# A helical minibinder against a bacterial nucleotidyltransferase domain

The target, a bacterial nucleotidyltransferase domain: MNNSFGIYEKSFNLIVKTLFSFPEIEKAWIFGSRALGNYKKGSDIDIALEGKNINLDTLANLSGLLNDELEIPYELDLIDIKNCDNTDLLTHIKQKGILFLNRTELPPSIREPLD

The starting minibinder, 79 residues long: NQIRKLIKFLEKVIKKAEKKLKETDDEEIKKELKKVIEYLQKVEDKLKKDKNKGFDSFKKALRAVLRAARRARKLIRRQ

Predicted starting complex, target first:
Amino acid sequence: MNNSFGIYEKSFNLIVKTLFSFPEIEKAWIFGSRALGNYKKGSDIDIALEGKNINLDTLANLSGLLNDELEIPYELDLIDIKNCDNTDLLTHIKQKGILFLNRTELPPSIREPLD
Amino acid sequence: NQIRKLIKFLEKVIKKAEKKLKETDDEEIKKELKKVIEYLQKVEDKLKKDKNKGFDSFKKALRAVLRAARRARKLIRRQ
Repeated sequence: MNNSFGIYEKSFNLIVKTLFSFPEIEKAWIFGSRALGNYKKGSDIDIALEGKNINLDTLANLSGLLNDELEIPYELDLIDIKNCDNTDLLTHIKQKGILFLNRTELPPSIREPLD
Repeated sequence: NQIRKLIKFLEKVIKKAEKKLKETDDEEIKKELKKVIEYLQKVEDKLKKDKNKGFDSFKKALRAVLRAARRARKLIRRQ
């Protein structure tokens, strides 16, 4: 287990790979018990998603892949933070969520080694 | 108005499931579609009644909607 969330490495890699395969997903955070560190063996994986073009069809497709089709022995709960009006939930994600996927490029000063 | 968006999404899923019900000749798929449509309608009715519950209520509502949609999508895709 190579992560602080208590998720099998193979499963975590599948989650990351699957999320990355949806270009509309720009960022992802783990929140809830696995971000707080008080998870149990059977705890769900709570994931918050950010991206301009994420909608409920995106979430349904992702949920189908992650929860039904792929061999991931965890239940995943997906939230689109741009379409969530729950203030308490958003506050929790901002304060305790742990970013684990970011499609953002490296800063320009880093990615341009000049000749 | 996250609940209203969930209700609108459920109505779209119900329409797709009803279309598949009319198109399929498989009696087992028809039986399963009728059960899923009834389940989707029950989730929709609960959302219309139970507003403003806070963190756990919204997360539970979203989970129920996505679970219902996953069941419907499996049946809609079957031949």

The site on the target combined nonpolar and acidic surfaces. Leu56, Leu59 and Ala60 lay on a helix that also carried Asp57, Asp68 and Glu69. Strands contributed the nonpolar Leu78 and Ile79 and the acidic Asp46, Glu75 and Asp77, while loops added Asp44 and the stretch from Asn83 to Asn86. The binder met this site with helices 1 and 3.

All structures and binding effects described here were predicted by computation, and none was measured. Each trial introduced mutations into the template, meaning the best binder so far.

## Trial 1: p.Phe9Leu/p.Phe58Tyr/p.Lys59Leu

This variant showed reduced predicted binding, and the starting design remained the template. Binder Phe9 had rested against target Leu56 and Asp57, binder Phe58 against target Cys84, and binder Lys59 had formed a salt bridge with target Asp46. The variant could not be placed reliably on the target, so the loss could not be traced to a particular contact.

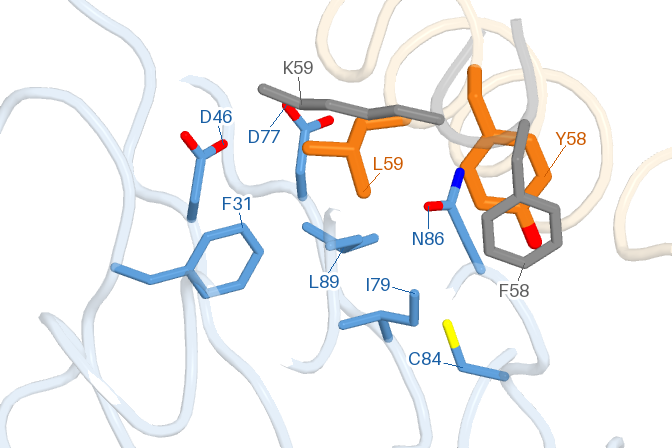
Binder p.Lys59Leu/p.Phe58Tyr, with old side chains gray, new ones orange, and target residues, including Asp46, Asp77 and Cys84, blue. Dashes in these pictures mark polar contacts in a single prediction; the description keeps to bonds found in a majority of the models.

## Trial 2: p.Gly54Phe

The p.Gly54Phe mutation was predicted to impair binding severely and was discarded. Binder Gly54 sat in a loop without lasting target contact, and the variant had no dependable pose, so contacts offered no explanation. A bulky ring may have been hard for the loop to accommodate.

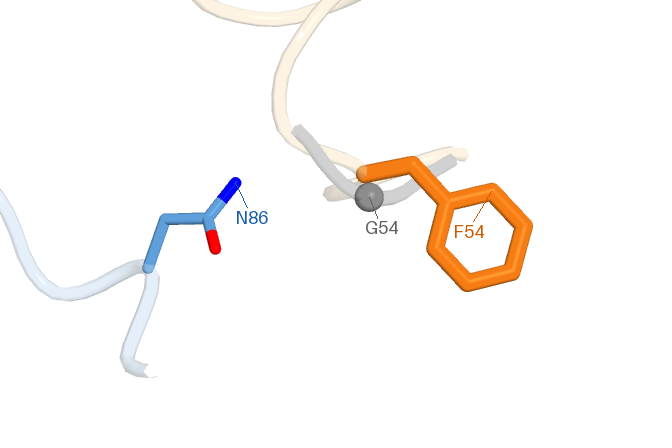
Binder p.Gly54Phe, shown with target Asn86.

## Trial 3: p.Phe9Gln/p.Lys12Arg/p.Leu62Phe

In the models, this variant looked like a far worse binder than the template and was dropped. On binder helix 1, Phe9 became polar, while position 12 kept the charge that had paired with target Asp57. On helix 3, Leu62 had lain against target Ile79. The new arrangement was uncertain, but lost nonpolar packing at position 9 and crowding at 62 were both plausible.

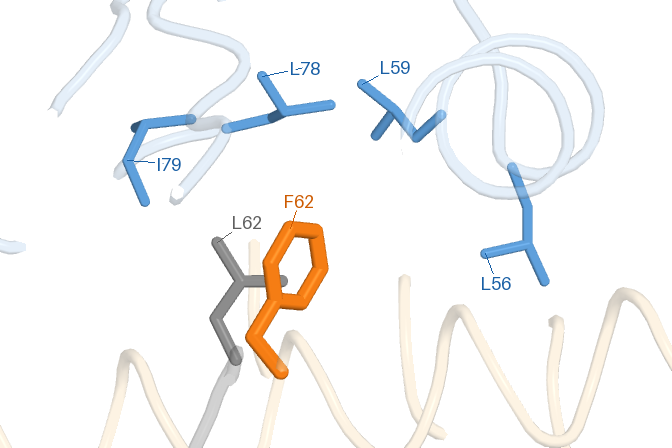
Binder p.Leu62Phe with target Leu56, Leu59, Leu78 and Ile79.

## Trial 4: p.Gly54Ser/p.Arg63Glu/p.Lys74Arg

Against the template, predicted binding was much weaker, and the mutations were rejected. Binder Arg63 had formed salt bridges with target Asp44 and Asp77, which glutamate would tend to repel. This remained an inference: no clear pose emerged, and the binder had also changed in its loop and at Lys74, a neighbour of target Asp68.

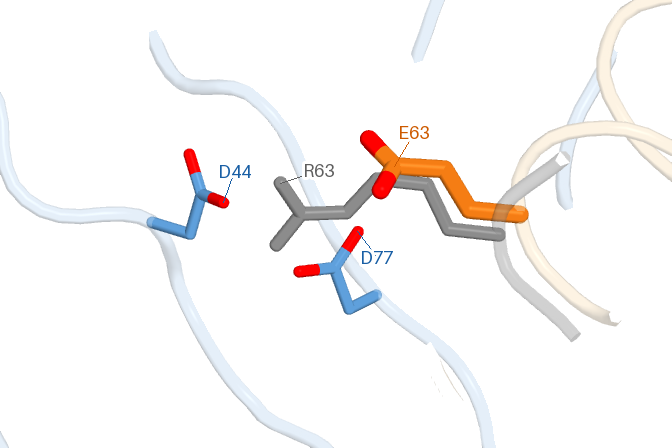
Binder p.Arg63Glu with target Asp44 and Asp77.

## Trial 5: p.Lys5His/p.Lys59Tyr/p.Arg77Lys

The variant showed reduced computed binding and was not kept. Binder Lys5 had hydrogen-bonded to target Asn83, while binder Lys59 and Arg77 had paired with target Asp46 and Glu69, respectively. Without a trustworthy model of the new complex, the costly substitution could not be identified.

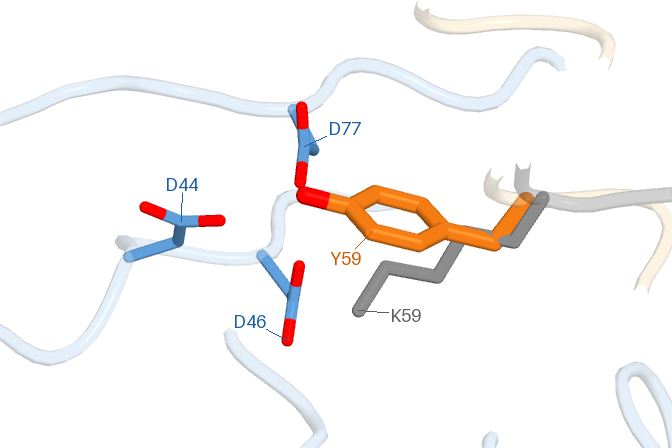
Binder p.Lys59Tyr, laid onto the template's pose, with target Asp44, Asp46 and Asp77.

## Trial 6: p.Lys12Tyr/p.Gly54His/p.Arg73Val

Together these mutations probably impaired binding, according to the prediction, and the template stood. Tyrosine could not reproduce the salt bridge from binder Lys12 to target Asp57, nor valine the hydrogen bond from binder Arg73 to target Asn61. Either loss, or the ring added to the loop, might have mattered, but the pose was unresolved.

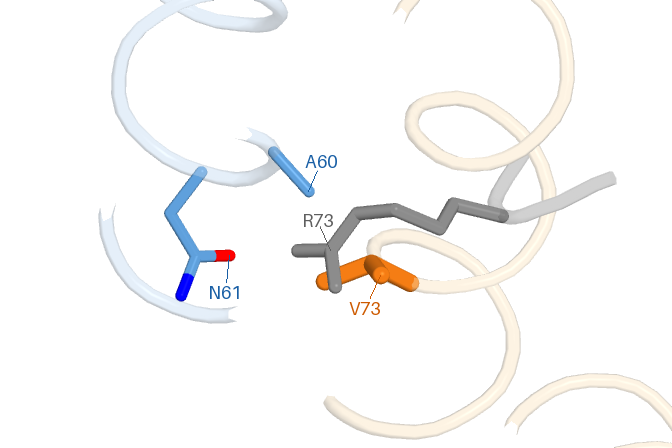
Binder p.Arg73Val with target Ala60 and Asn61.

## Trial 7: p.Phe9Arg/p.Arg63Asp/p.Arg70Gln

The modelled variant looked like a much poorer binder and was set aside. Binder Arg70 had stretched along target Ser63, Gly64 and Asn67 and paired with target Asp68 and Glu75. The binder lost that charge, lost the Phe9 ring, and gained an acid at position 63, which had faced target aspartates. Repulsion was again a reasonable suspect, though no reliable pose confirmed it.

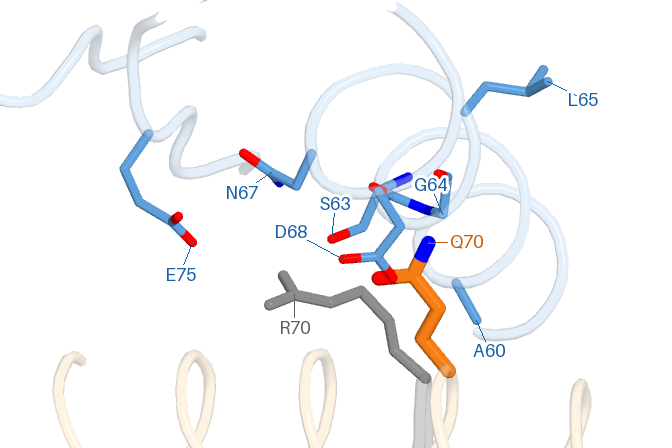
Binder p.Arg70Gln, laid onto the template's pose, with target residues including Ser63, Asn67, Asp68 and Glu75.

## Trial 8: p.Asn1Phe/p.Leu6Tyr/p.Arg73Tyr

Compared with the template, predicted binding was about equivalent, so nothing was carried forward. Binder Phe1 leaned on target Asp85, which asparagine had only grazed, and binder Tyr6 preserved the contact with target Leu56. Binder Tyr73 exchanged a hydrogen bond to target Asn61 for one to target Asp57 and covered target Ala60. These rings appeared to fit, without net benefit.

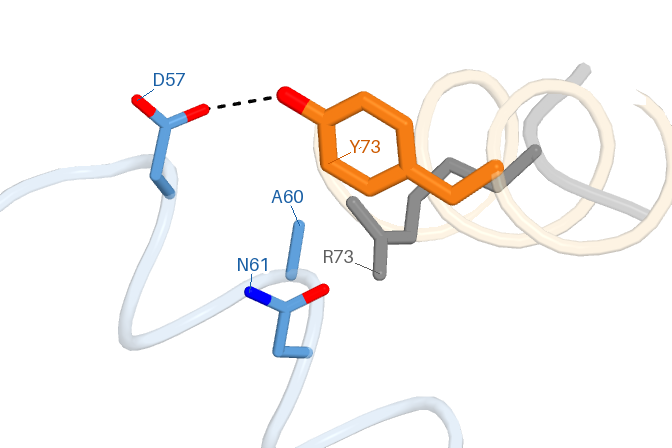
Binder p.Arg73Tyr with target Asp57, Ala60 and Asn61.

## Trial 9: p.Lys5Asn/p.Phe9Asn

This variant showed sharply reduced predicted binding and was discarded. Its position on the target was uncertain. A small amide was probably a poor substitute for binder Phe9 against target Leu56, although shortening binder Lys5 might also have put target Asn83 out of reach.

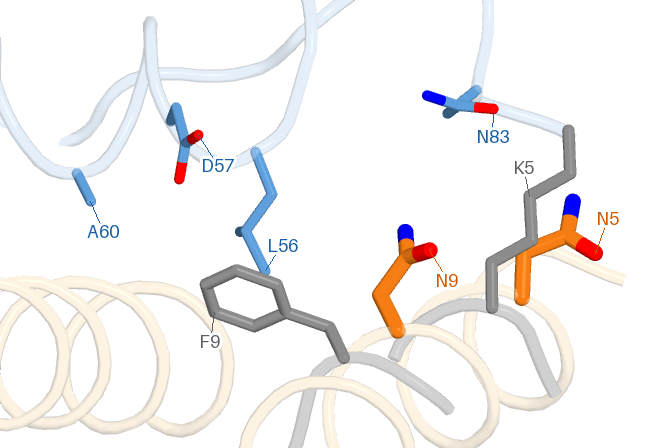
Binder p.Phe9Asn/p.Lys5Asn with target Leu56, Asp57, Ala60 and Asn83.

## Trial 10: p.Asn1Leu/p.Leu62Ala

The pair was computed to impair binding and was not retained. Binder Asn1 had made only glancing contact with target Asp85, whereas binder Leu62 had packed against target Ile79. Alanine may have left a gap with no compensating interaction, but the new contacts could not be established.

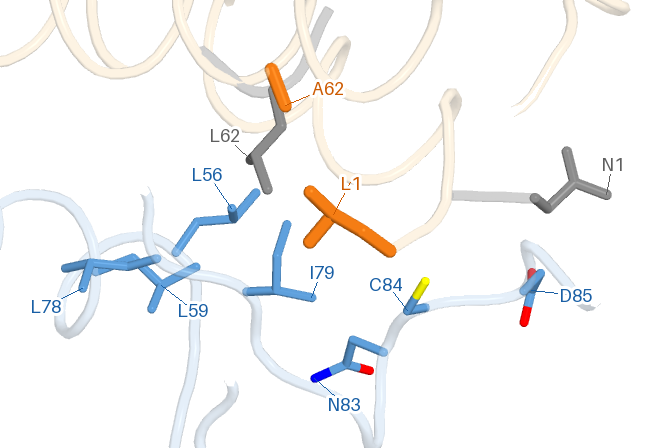
Binder p.Asn1Leu/p.Leu62Ala, laid onto the template's pose, with target residues including Leu78, Ile79 and Asp85.

## Trial 11: p.Gln2Met/p.Phe9Met/p.Phe55Arg

By prediction, this variant looked far worse than the template, which was kept. Methionine lacked both the amide with which binder Gln2 had bonded to the backbone of target Asp85 and the flat ring of binder Phe9. Binder Phe55 had made no consistent target contact. No convincing pose was found, but every poor result involving binder Phe9 added to the circumstantial case for its ring.

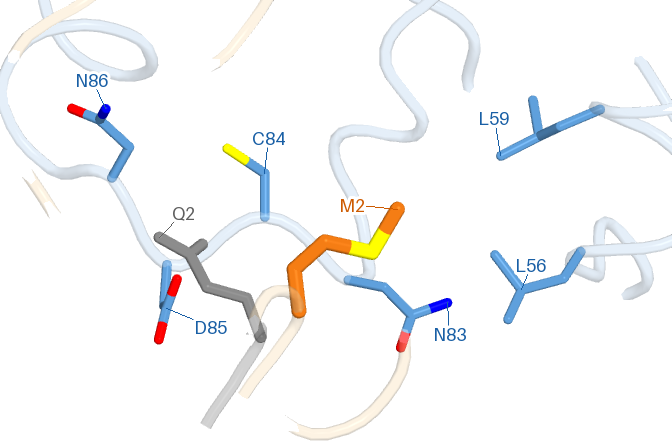
Binder p.Gln2Met with target residues including Asn83, Cys84, Asp85 and Asn86.

## Trial 12: p.Lys59Met/p.Arg63Lys/p.Arg70Gly

Against the template, predicted binding was stronger, and this variant replaced it. Binder Met59 gave up the salt bridge to target Asp46 for nonpolar contact with target Ile79. Binder Lys63 still paired with target Asp44 and Asp77 and also reached target Glu75. Binder Gly70 shed the arginine's extensive interactions and merely brushed target Ala60 and Gly64.

Elsewhere, binder Phe9 gained contact with target Ala60, and binder Lys5 lost its hydrogen bond to target Asn83. Removing a long side chain may have let the helices settle better, though no mutation could be credited alone.

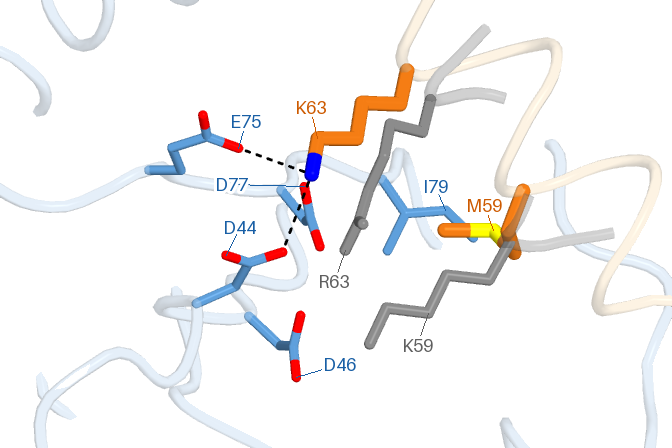
Binder p.Arg63Lys/p.Lys59Met with target Asp44, Asp46, Glu75, Asp77 and Ile79.

## Trial 13: p.Lys63Ser

The p.Lys63Ser variant showed improved predicted binding and became the template. Binder Ser63 replaced the lysine's salt bridges with a hydrogen bond to target Asp77. Contacts alone did not explain the gain; a short neutral side chain may have cost less to immobilize and strip of water. Positive charge was evidently dispensable here.

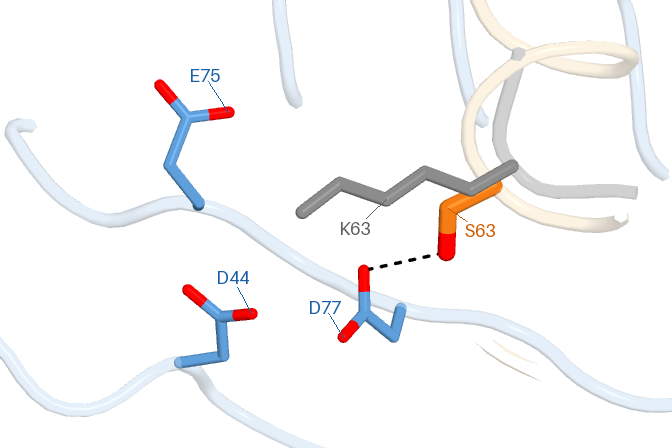
Binder p.Lys63Ser with target Asp44, Glu75 and Asp77.

## Trial 14: p.Leu66Met

The p.Leu66Met mutation was expected from the models to impair binding greatly and was rejected. On binder helix 3, methionine touched target Leu59 and Ala60 just as leucine had, but binder Leu6 lost contact with target Leu56. Leucine's branched shape may have helped seat both helices, although the visible change was small for so large a loss.

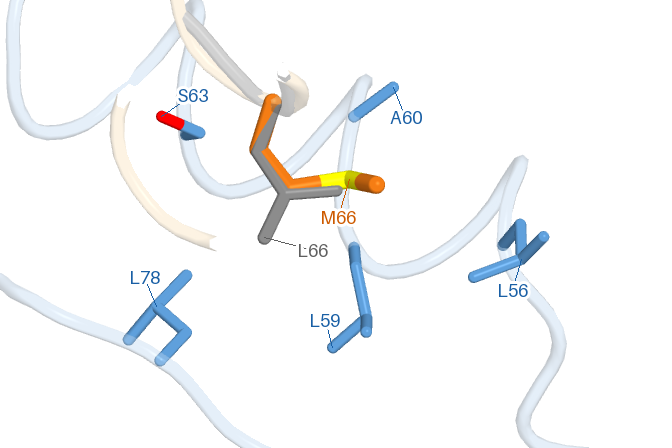
Binder p.Leu66Met with target residues including Leu56, Leu59 and Ala60.

## Trial 15: p.Lys5Arg/p.Gly54Thr/p.Leu62Asn

This variant looked like a better binder in the predictions, and all three mutations were carried forward. Binder Asn62 traded packing against target Ile79 for a hydrogen bond to the backbone of target Leu78. Binder Arg5 settled against target Asn83, while binder Thr54 made no lasting contact. An amide may have suited the target's exposed strand backbone, but its contribution was not isolated. The binder loop evidently did not require glycine.

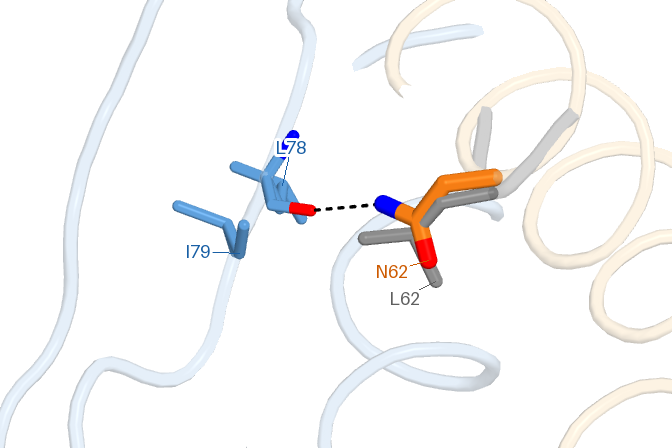
Binder p.Leu62Asn with target Leu78 and Ile79.

## Trial 16: p.Gln2Asp/p.Lys34Arg

Relative to the template, computed binding was about equivalent, and neither mutation was adopted. Binder Gln2 had bonded to the backbone of target Asn83 and Asp85. Aspartate bonded instead to the backbone of target Asp85 and Asn86, but brought its charge near that of Asp85, perhaps cancelling any benefit. Position 34, on binder helix 2, stayed outside the interface.

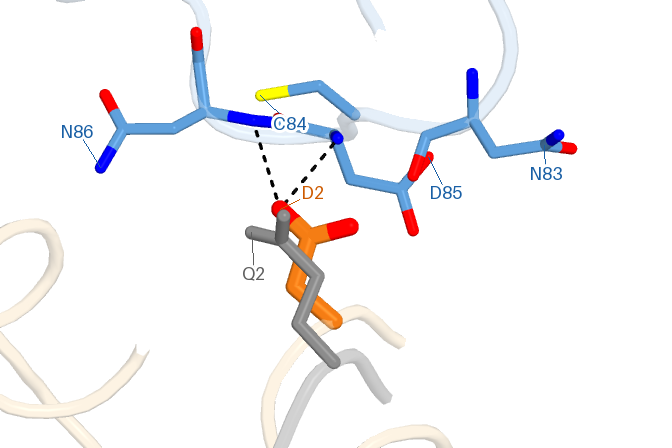
Binder p.Gln2Asp with target Asn83, Cys84, Asp85 and Asn86.

## Trial 17: p.Ser63Lys/p.Arg73Phe

The variant showed improved modelled binding and became the template. Binder Phe73 lay across target Asp57, Ala60 and Asn61, replacing the arginine's polar bonds with broad packing. Binder Lys63 regained salt bridges to target Asp44 and Glu75, and binder Arg67 acquired one to target Asp68. Since serine had earlier outperformed lysine, the ring was the likelier source of the gain, although it was not tested alone.

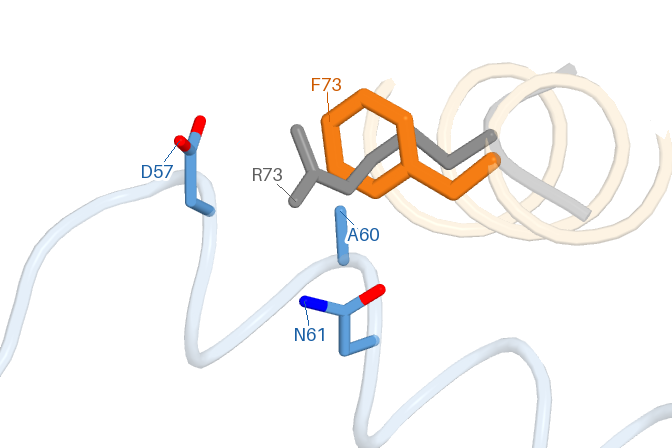
Binder p.Arg73Phe with target Asp57, Ala60 and Asn61.

## Trial 18: p.Leu6Phe/p.Asn62Tyr/p.Leu66Tyr

These mutations were predicted to impair binding severely and were discarded. Binder Phe6 still met target Leu56. Binder Tyr62 lost the backbone bond to target Leu78, reaching target Ile79 and Asn83 instead, and binder Tyr66 left target Ala60 to lie against target Leu56, Leu59 and Leu78. Binder Gln2 and Arg5 lost packing contacts, suggesting that the added bulk displaced helix 1.

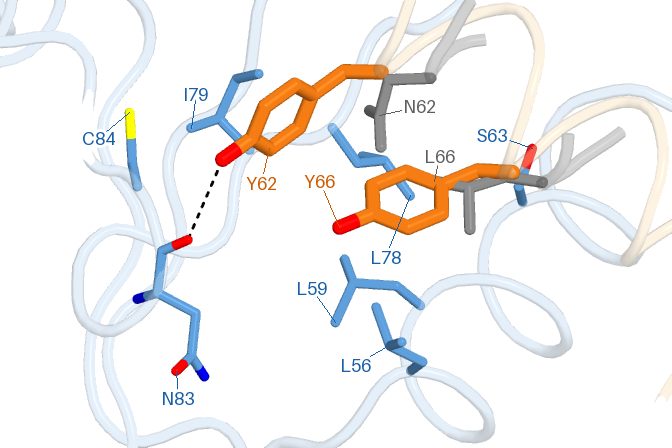
Binder p.Leu66Tyr/p.Asn62Tyr with target residues including Leu56, Leu59, Leu78, Ile79 and Asn83.

## The resulting design

The best design came from trial 17 and was predicted to bind far better than the start. It carried p.Lys5Arg/p.Gly54Thr/p.Lys59Met/p.Leu62Asn/p.Arg63Lys/p.Arg70Gly/p.Arg73Phe.

Its sequence: NQIRRLIKFLEKVIKKAEKKLKETDDEEIKKELKKVIEYLQKVEDKLKKDKNKTFDSFMKANKAVLRAAGRAFKLIRRQ

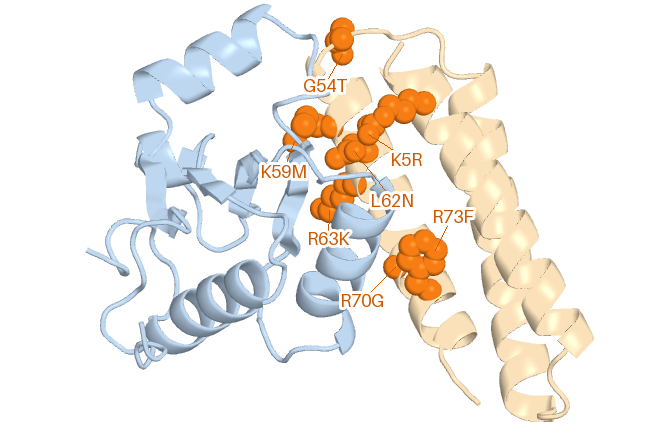
The whole final complex, with the target pale blue, the binder pale orange, and side chains that differ from the start as orange spheres.

## What the target wanted from a binder

The predictions favored a closely fitted nonpolar centre, with binder Leu6, Phe9 and Leu66 over target Leu56, Leu59 and Ala60. Leucine at binder position 66 had the most direct support, since even methionine was costly. Beside this centre, the favored combinations placed binder Phe73 across the target helix, binder Met59 against target Ile79, binder Asn62 at the backbone of target Leu78, and glycine at binder position 70. None of those four was tested alone.

Polar side chains completed the modelled interface. Binder Gln2 and Arg5 met the target loop around Asn83, while binder Lys12, Lys63, Arg67 and Arg77 paired with target carboxylates. Binder position 63 suited a hydrogen-bond donor, with serine beating lysine in their only direct comparison, so additional salt bridges did not guarantee a better design.

The predictions argued against phenylalanine at binder loop position 54 and, on evidence from combined mutations, against replacing Phe9, putting an acid at 63, or introducing aromatic bulk at 62 or 66.